Target, ribonuclease VapC from bacteria, numbered straight along the chain: MRAVLDTNVIISRYLTPHGRVARIVDLWEADAFELIVSEVILSEYGRVLRYPRHRRVHRLTDTQLAELDDAFREFSELITPDETPAVIEDERDDDHFLAAAAAGRVDGLVTGDPHLLKLGIYRGIPILRPADFLARYFHE
Starting design, a nanobody, numbered the same way: EVQLQASGGGLVQAGGSLRLSCAASRSLSPLAREGWYRQAPGKQRELVASISWRGSTYYPDSVKGRFAISRDNAENTVYLQMNSLKPEDTAVYYCNTRVGRDYQFWGQGTQVTVSS

Backbone model:
Amino acid sequence: MRAVLDTNVIISRYLTPHGRVARIVDLWEADAFELIVSEVILSEYGRVLRYPRHRRVHRLTDTQLAELDDAFREFSELITPDETPAVIEDERDDDHFLAAAAAGRVDGLVTGDPHLLKLGIYRGIPILRPADFLARYFHE
Amino acid sequence: EVQLQASGGGLVQAGGSLRLSCAASRSLSPLAREGWYRQAPGKQRELVASISWRGSTYYPDSVKGRFAISRDNAENTVYLQMNSLKPEDTAVYYCNTRVGRDYQFWGQGTQVTVSS
Repeated sequence: MRAVLDTNVIISRYLTPHGRVARIVDLWEADAFELIVSEVILSEYGRVLRYPRHRRVHRLTDTQLAELDDAFREFSELITPDETPAVIEDERDDDHFLAAAAAGRVDGLVTGDPHLLKLGIYRGIPILRPADFLARYFHE
Repeated sequence: EVQLQASGGGLVQAGGSLRLSCAASRSLSPLAREGWYRQAPGKQRELVASISWRGSTYYPDSVKGRFAISRDNAENTVYLQMNSLKPEDTAVYYCNTRVGRDYQFWGQGTQVTVSS
């Protein structure tokens, strides 16, 4: 089973580690599904984790953040999308998750973002809230 | 390079328990993922338990509640406790250590046979 996770799903593991959204990242860490990423997505994960407001919560050192960047790259399937669709008129940043999901032929794109969720399905790929993803693929 | 030695298989009656061990030749990577897989004759190898470097675990529904994976970093050993065994659990069991996507180390298989 293959998925793309938006940035807020990823960072939730480090900000609210006992929450339901964090369980998705725990499942990925335990090799329960393949995480699909692009260079743009990896860069966004690293950048957002380094926001001062997030650093104050997760308290990871620069060395630990660098190790985490390496883990996302090493334990994910890195793909290079051949196009960046302009599907979301006012939310160009969301297009790179859609591009990765299509290029990676994923079973789901996991997000809480209403702009992505309103699409419902993109090129046969369901766009799922975290709770729906857990229920659908892990019966949780 | 990590060498893995799996042991603890055998013949057991249905409802019984077994504990498999997988000893590594050197300390496990802080970023390694450990897992147990099984393969019955004519079937594909399937994951039955995994543990992440943070200690997060995963079990497929076929074994959830009956199998438990654990790790002893001081002994470089990963365990699979198998309870309430069923004849359909009969398979060769393999331990695996993954470091990144491209580096995997497999132990020898250990046979588990569950008689009815």

Both the structures of the complex and the verdicts on binding come from computer prediction, not from measurement.

## Trial 1: positions 54 and 98

Lysine in place of Arg54 and leucine in place of Arg98, made together in the starting design, are predicted to be very harmful. Arg54 sits in CDR2, the second of the nanobody's three binding loops. It forms a salt bridge with the target's Glu29, although the target's Arg13 is a like charge close by. Arg98, in CDR3, forms a salt bridge with the target's Asp31. The model gives no dependable placement for either new side chain. Leucine has no charge to offer Asp31, which plausibly contributes, but the pair cannot be separated. The starting design remains the running best.

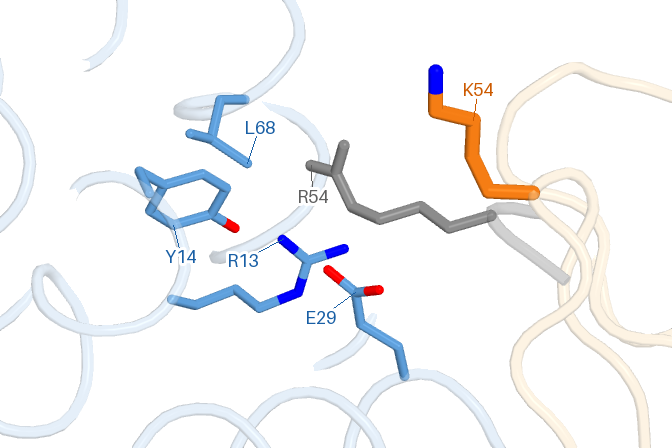
Lysine in place of Arg54, with the old side chain gray, the new one orange and the target's Arg13, Tyr14, Glu29 and Leu68 blue, laid onto the earlier design's pose. Each close-up shows one of several predicted models, with close polar atoms joined by dashes; the description keeps to bonds found in a majority of the models.

## Trial 2: positions 31, 50 and 52

Glutamine in place of Leu31, valine in place of Ser50 and arginine in place of Ser52 bring a large predicted loss. In the running best, Leu31 of CDR1 rests against the target's Phe75. In CDR2, the side chain of Ser50 hydrogen-bonds to the backbone of the target's Ala30, and Ser52 touches Glu29 and Ala30. None of the three replacements is placed with confidence. One likely factor is that valine cannot hydrogen-bond through its side chain as Ser50 does. The running best is unchanged.

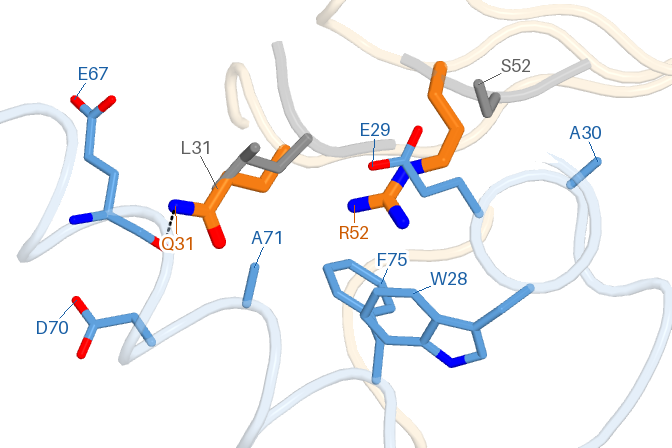
Arginine in place of Ser52 and glutamine in place of Leu31, near the target's Trp28, Glu29, Ala30, Glu67, Asp70, Ala71 and Phe75.

## Trial 3: positions 33 and 52

Lysine in place of Arg33, in CDR1, and isoleucine in place of Ser52, in CDR2, are together predicted to be very harmful. Arg33 forms a salt bridge with the target's Asp31, hydrogen-bonds to the backbone of Trp28 and lies against Phe75. Ser52 touches Glu29 and Ala30. Neither new residue has a trustworthy modelled position. Lysine keeps the positive charge, so a change of charge does not explain the result, and nothing here shows which change does the damage. The running best stands.

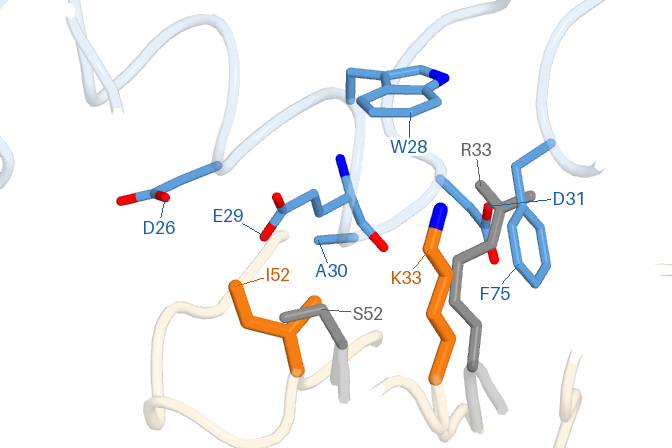
Lysine in place of Arg33 and isoleucine in place of Ser52, near the target's Asp26, Trp28, Glu29, Ala30, Asp31 and Phe75.

## Trial 4: positions 31, 56 and 99

Glutamine in place of Leu31, tyrosine in place of Ser56 and isoleucine in place of Val99 add up to a predicted loss, plain rather than large. Leu31 rests on the target's Phe75, which Val99 of CDR3 only grazes. Ser56, in CDR2, hydrogen-bonds to the target's Asp26. The new contacts cannot be read with confidence. Polar glutamine is probably a poorer partner for Phe75 than leucine, though the other two changes may matter as much. The running best does not move.

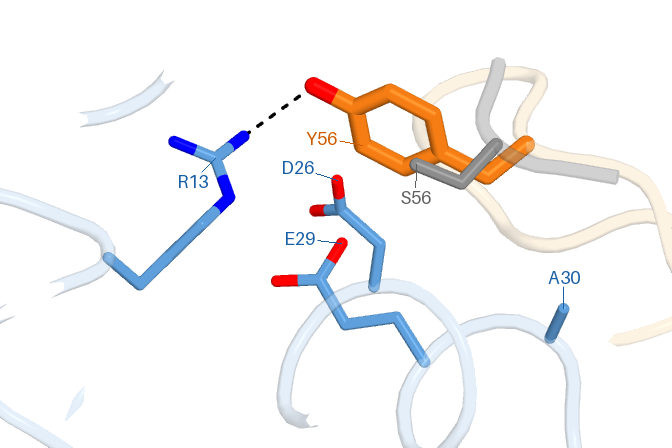
Tyrosine in place of Ser56, near the target's Arg13, Asp26, Glu29 and Ala30.

## Trial 5: position 32

Serine in place of Ala32, a single change in CDR1, is predicted to be helpful. Neither the old alanine nor the new serine holds a steady contact with the target, so the contacts do not explain the gain. Ser32 is carried forward in the new running best.

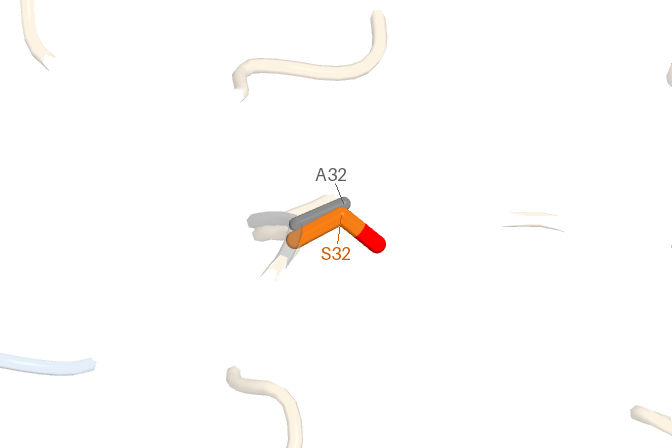
Serine in place of Ala32, with no target residue close enough to be drawn.

## Trial 6: position 98

Lysine in place of Arg98, again a single change, is a predicted gain. The salt bridge with the target's Asp31 survives, since lysine carries the same positive charge. Elsewhere, the binder's Arg54 picks up a hydrogen bond to the target's Tyr14, and its Lys64 a salt bridge with Glu140. These added contacts may account for the improvement. Lys98 joins Ser32 in the running best.

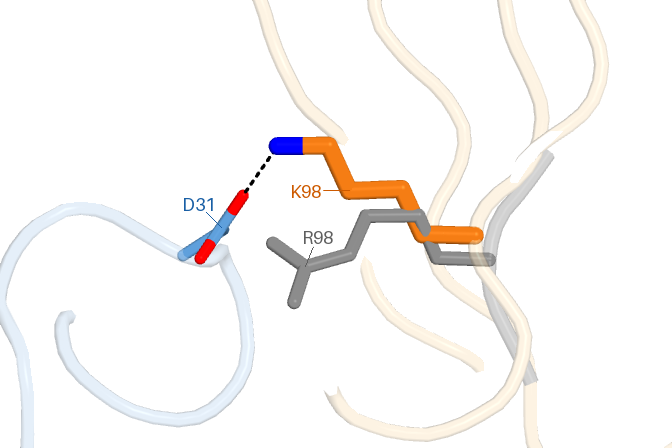
Lysine in place of Arg98, near the target's Asp31.

## Trial 7: positions 33, 58 and 100

Valine in place of Arg33, glutamate in place of Tyr58 and arginine in place of Gly100 are a large predicted loss as a set. Arg33 holds its salt bridge with the target's Asp31 and hydrogen bonds to the backbone of Trp28 and Glu29. Tyr58, in CDR2, lies against Leu27, Ala32 and Phe138, while Gly100 of CDR3 lightly meets Glu74 and Phe75. The model is unsure where all three new residues go. A charged glutamate probably suits Tyr58's largely apolar surroundings badly, but the blame may be shared. The running best is kept.

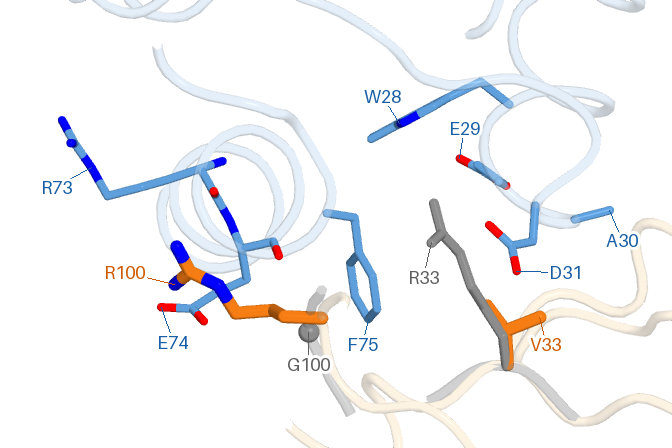
Arginine in place of Gly100 and valine in place of Arg33, laid onto the earlier design's pose near the target's Trp28, Glu29, Ala30, Asp31, Arg73, Glu74 and Phe75.

## Trial 8: positions 54, 98 and 101

Histidine in place of Arg54, aspartate in place of Lys98 and serine in place of Arg101 are predicted to be very harmful together. Before the change, Arg54 pairs with the target's Glu29, Lys98 with Asp31, and Arg101 of CDR3 with both Glu34 and Glu77. No reliable contacts can be assigned afterwards. The set removes positive charge facing several target acids, a likely reason for the loss, though no single change can be blamed. The running best holds.

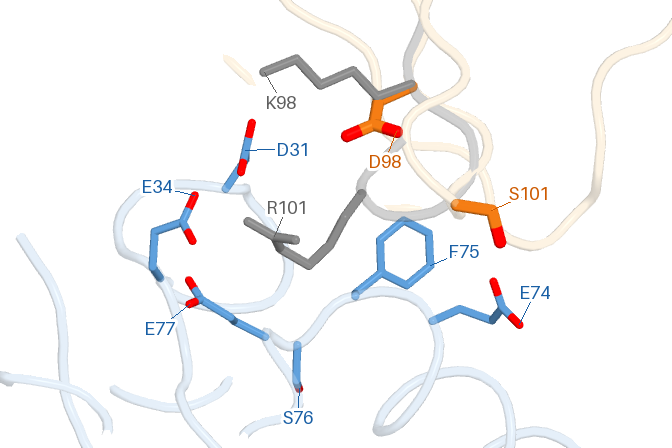
Serine in place of Arg101 and aspartate in place of Lys98, laid onto the earlier design's pose near the target's Asp31, Glu34, Glu74, Phe75, Ser76 and Glu77.

## Trial 9: positions 31 and 54

Glutamate in place of Leu31 and alanine in place of Arg54 give a predicted loss. Leu31 has been making light contact with the target's Glu67, Ala71 and Phe75. Glu31 still reaches Phe75 but comes close to Glu74, a like charge. Ala54 only grazes Glu29, and Arg54's salt bridge and its hydrogen bond to Tyr14 are gone. The binder's Trp53 also loses its contact with Ala71. The less favorable charges probably contribute, at one position or both. The running best stays put.

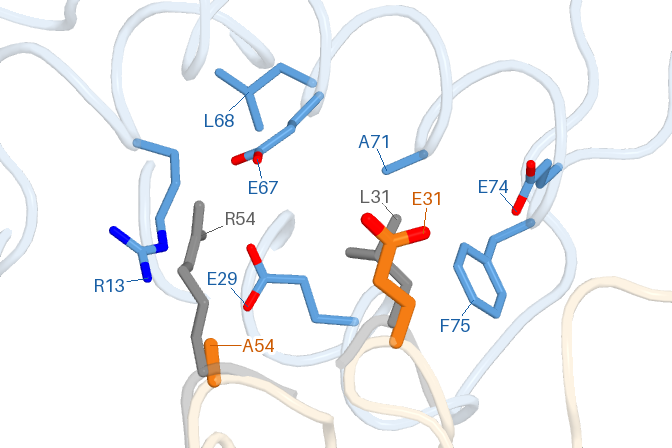
Alanine in place of Arg54 and glutamate in place of Leu31, near the target's Arg13, Glu29, Glu67, Leu68, Ala71, Glu74 and Phe75.

## Trial 10: positions 29, 32 and 53

Glycine in place of Ser29, alanine in place of Ser32 and serine in place of Trp53 are, as a group, predicted to be very harmful. Ser29, in CDR1, has no steady target contact before or after. Ser32 gives up a faint touch on the target's Phe75. Trp53, in CDR2, lies against Glu29, Ala71 and Phe75, and small Ser53 reaches none of them. Arg54's hydrogen bond to Tyr14 and Lys64's salt bridge with Glu140 also vanish. The loss of the large aromatic side chain is a plausible cause, but not an isolated one. The running best is retained.

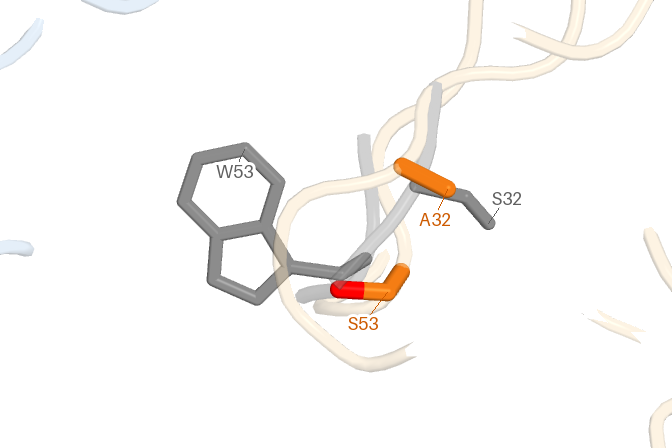
Serine in place of Trp53 and alanine in place of Ser32, with the old binder laid onto the new pose and no target residue close enough to be drawn.

## Trial 11: position 57

Alanine in place of Thr57, alone in CDR2, is predicted to be harmful. The hydrogen bond from this position to the target's Arg23 is made by the binder's backbone, and it persists. Ser52 even gains contact with Ala30. However, Arg54 loses its hydrogen bond to Tyr14 and Lys64 its salt bridge with Glu140, and those distant losses may outweigh the gain. Thr57 therefore stays in the running best.

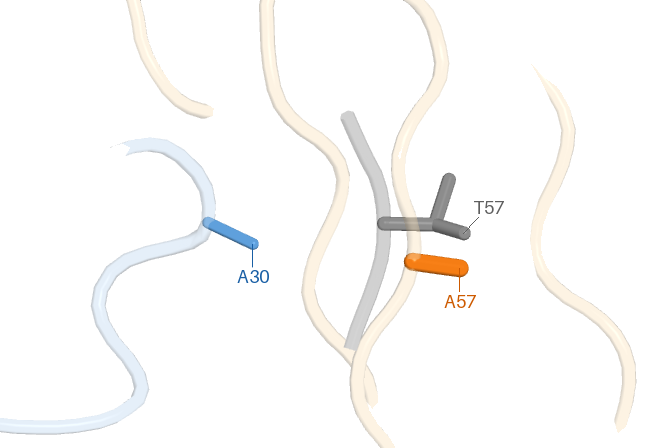
Alanine in place of Thr57, near the target's Ala30.

## Trial 12: positions 56 and 99

Alanine in place of Ser56 and glutamate in place of Val99 are predicted to be helpful together. Ser56 hydrogen-bonds to the target's Asp26 and Glu29, whereas Ala56 merely touches Asp26. Glu99, like Val99, only skims Phe75. A hydrogen-bonding partner is lost and nothing obvious replaces it, so the contacts leave the gain unexplained. Both changes enter the running best.

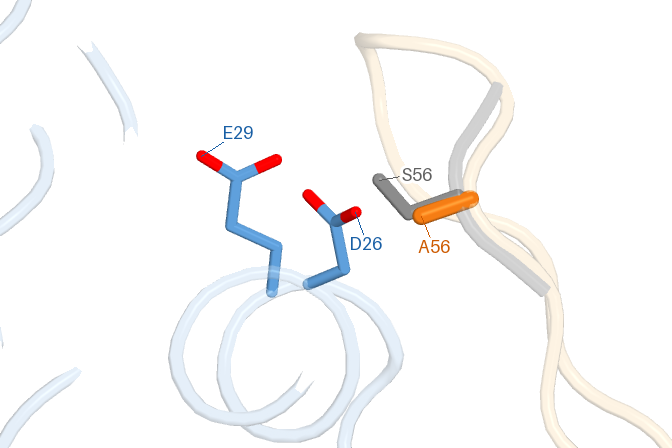
Alanine in place of Ser56, near the target's Asp26 and Glu29.

## Trial 13: position 54

Aspartate in place of Arg54, tested alone, is a large predicted loss. In the running best, Arg54 forms a salt bridge with the target's Glu29 while sitting near the like-charged Arg13. Aspartate reverses the charge, which forfeits the attraction to Glu29 but might suit Arg13. Its modelled position is too uncertain to show how that balance falls. Arg54 remains in the running best.

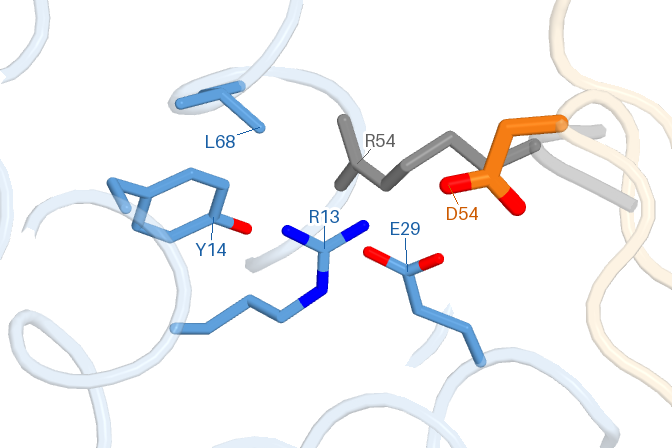
Aspartate in place of Arg54, laid onto the earlier design's pose near the target's Arg13, Tyr14, Glu29 and Leu68.

## Trial 14: positions 31, 33 and 34

Phenylalanine in place of Leu31, proline in place of Arg33 and alanine in place of Glu34, all in CDR1, are a predicted gain as a set. Leu31 contacts the target's Asp70, Ala71 and Phe75, while Phe31 meets Glu67, Leu68, Ala71 and Phe75. Pro33 gives up Arg33's salt bridge and hydrogen bonds but touches Ala30, Asp31 and Phe75. Position 34 has no steady contact either way. Lys98 adds direct contact with Asp31, though Trp53 loses Glu29, Ala71 and Phe75. The aromatic ring of Phe31 plausibly suits this partly apolar patch, but the credit cannot be divided. All three changes are carried forward.

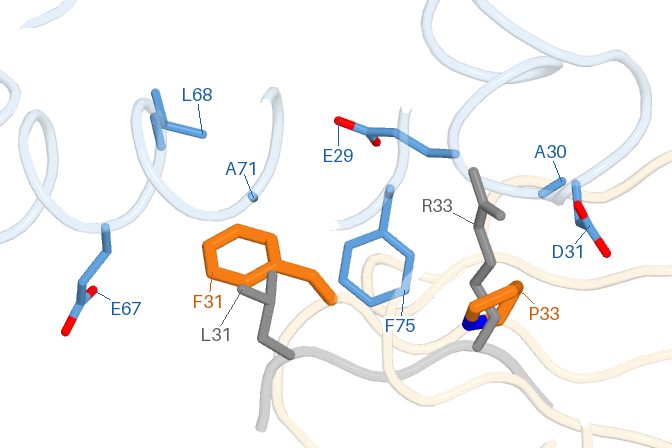
Proline in place of Arg33 and phenylalanine in place of Leu31, near the target's Glu29, Ala30, Asp31, Glu67, Leu68, Ala71 and Phe75.

## Trial 15: positions 32 and 50

Leucine in place of Ser32 and aspartate in place of Ser50 are predicted to be very harmful as a pair. Ser32 brushes the target's Phe75, and Ser50 both touches Ala30 and hydrogen-bonds to its backbone. The model cannot settle either replacement. Aspartate brings a negative charge to a position where a small neutral side chain has been working, which may be part of the trouble. The running best is untouched.

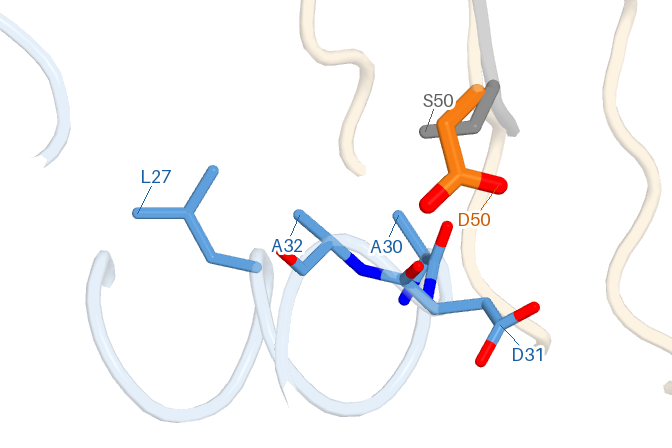
Aspartate in place of Ser50, laid onto the earlier design's pose near the target's Leu27, Ala30, Asp31 and Ala32.

## Trial 16: positions 32 and 100

Lysine in place of Ser32 and alanine in place of Gly100 result in a predicted loss. Lys32 drops the faint touch that Ser32 has on the target's Phe75. Ala100 keeps the same light contact with Glu74 and Phe75 as glycine. So small a shift in contacts does not account for the result. Ser32 and Gly100 stay in the running best.

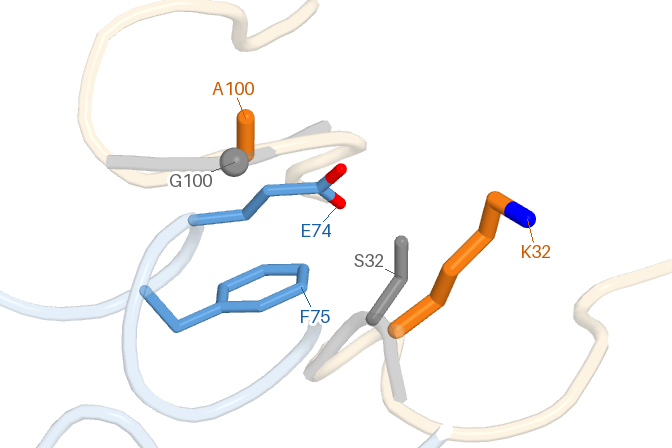
Alanine in place of Gly100 and lysine in place of Ser32, near the target's Glu74 and Phe75.

## Trial 17: positions 51, 54 and 58

Tyrosine in place of Ile51, glutamate in place of Arg54 and lysine in place of Tyr58, all in CDR2, are together a large predicted loss. Ile51 has a slight contact with the target's Ala30, Arg54 pairs with Glu29, and Tyr58 covers Leu27, Ala32 and Phe138. The modelled positions of the new side chains cannot be trusted. Lysine's charge is probably a poor match for the apolar residues around Tyr58, yet the other changes may weigh as much. The running best survives.

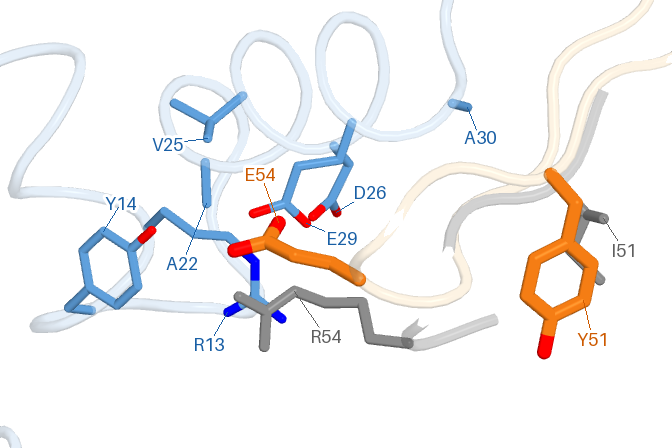
Glutamate in place of Arg54 and tyrosine in place of Ile51, laid onto the earlier design's pose near the target's Arg13, Tyr14, Ala22, Val25, Asp26, Glu29 and Ala30.

## Trial 18: positions 54 and 104

Aspartate in place of Arg54 and glutamate in place of Gln104, in CDR3, are predicted to be harmless, with no clear gain or loss. Arg54 pairs with the target's Glu29 and sits near Arg13. Asp54 does the mirror image, pairing with Arg13 and sitting near Glu29, so the two arrangements may roughly cancel. Position 104 has no steady contact in either form. Aspartate alone fared far worse in Trial 13, but CDR1 was different then and Gln104 was intact, so the reason for the contrast stays open. Neither change is carried forward.

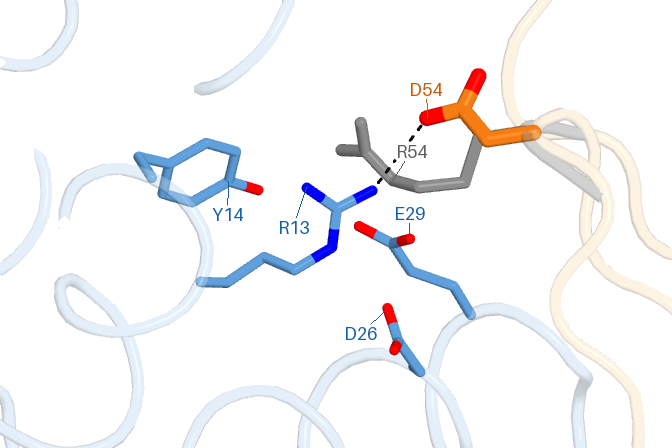
Aspartate in place of Arg54, near the target's Arg13, Tyr14, Asp26 and Glu29.

## The best design

The overall best is the design reached in Trial 14. It carries Phe31, Ser32, Pro33, Ala34, Ala56, Lys98 and Glu99, and is a large predicted gain over the start.

Best design: EVQLQASGGGLVQAGGSLRLSCAASRSLSPFSPAGWYRQAPGKQRELVASISWRGATYYPDSVKGRFAISRDNAENTVYLQMNSLKPEDTAVYYCNTKEGRDYQFWGQGTQVTVSS

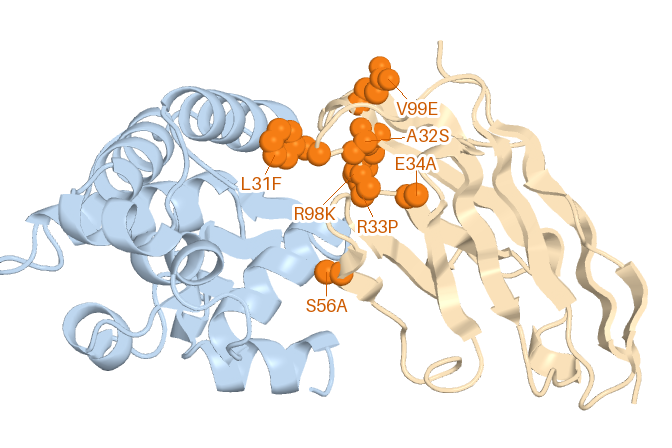
The whole final complex, with the target pale blue, the binder pale orange and the side chains that differ from the start shown as orange spheres.

## What this target wants from a binder

The predictions favor positive charge in CDR3, facing the target's acids. At position 98, lysine beats arginine in a clean comparison, and both pair with Asp31. Leucine and aspartate there appear only in losing sets. Arg101 pairs with Glu34 and Glu77, and its one replacement, serine, also belongs to a losing set.

Position 31 seems to want an apolar side chain, preferably aromatic, against Ala71 and Phe75. Glutamine and glutamate feature only in losses, and phenylalanine in a gain, always alongside other changes. Position 33 tolerates proline in that same winning set, so arginine's salt bridge is not indispensable.

In CDR2, the predictions favor keeping Tyr58 against Leu27, Ala32 and Phe138, and avoiding charge there. Small Ser50 and Ser52 near Ala30 also look worth keeping, as every set that replaces them loses. Thr57 is better left alone, on the evidence of a single change. Arg54 is the safer choice beside Glu29, though aspartate can be neutral in the later design. Alanine is acceptable at position 56, at least alongside Glu99.

Position 32 favors serine over alanine when tested alone, while leucine and lysine occur only in losing sets. The contacts do not say why, a reminder that a list of contacts is only part of what the predictions weigh.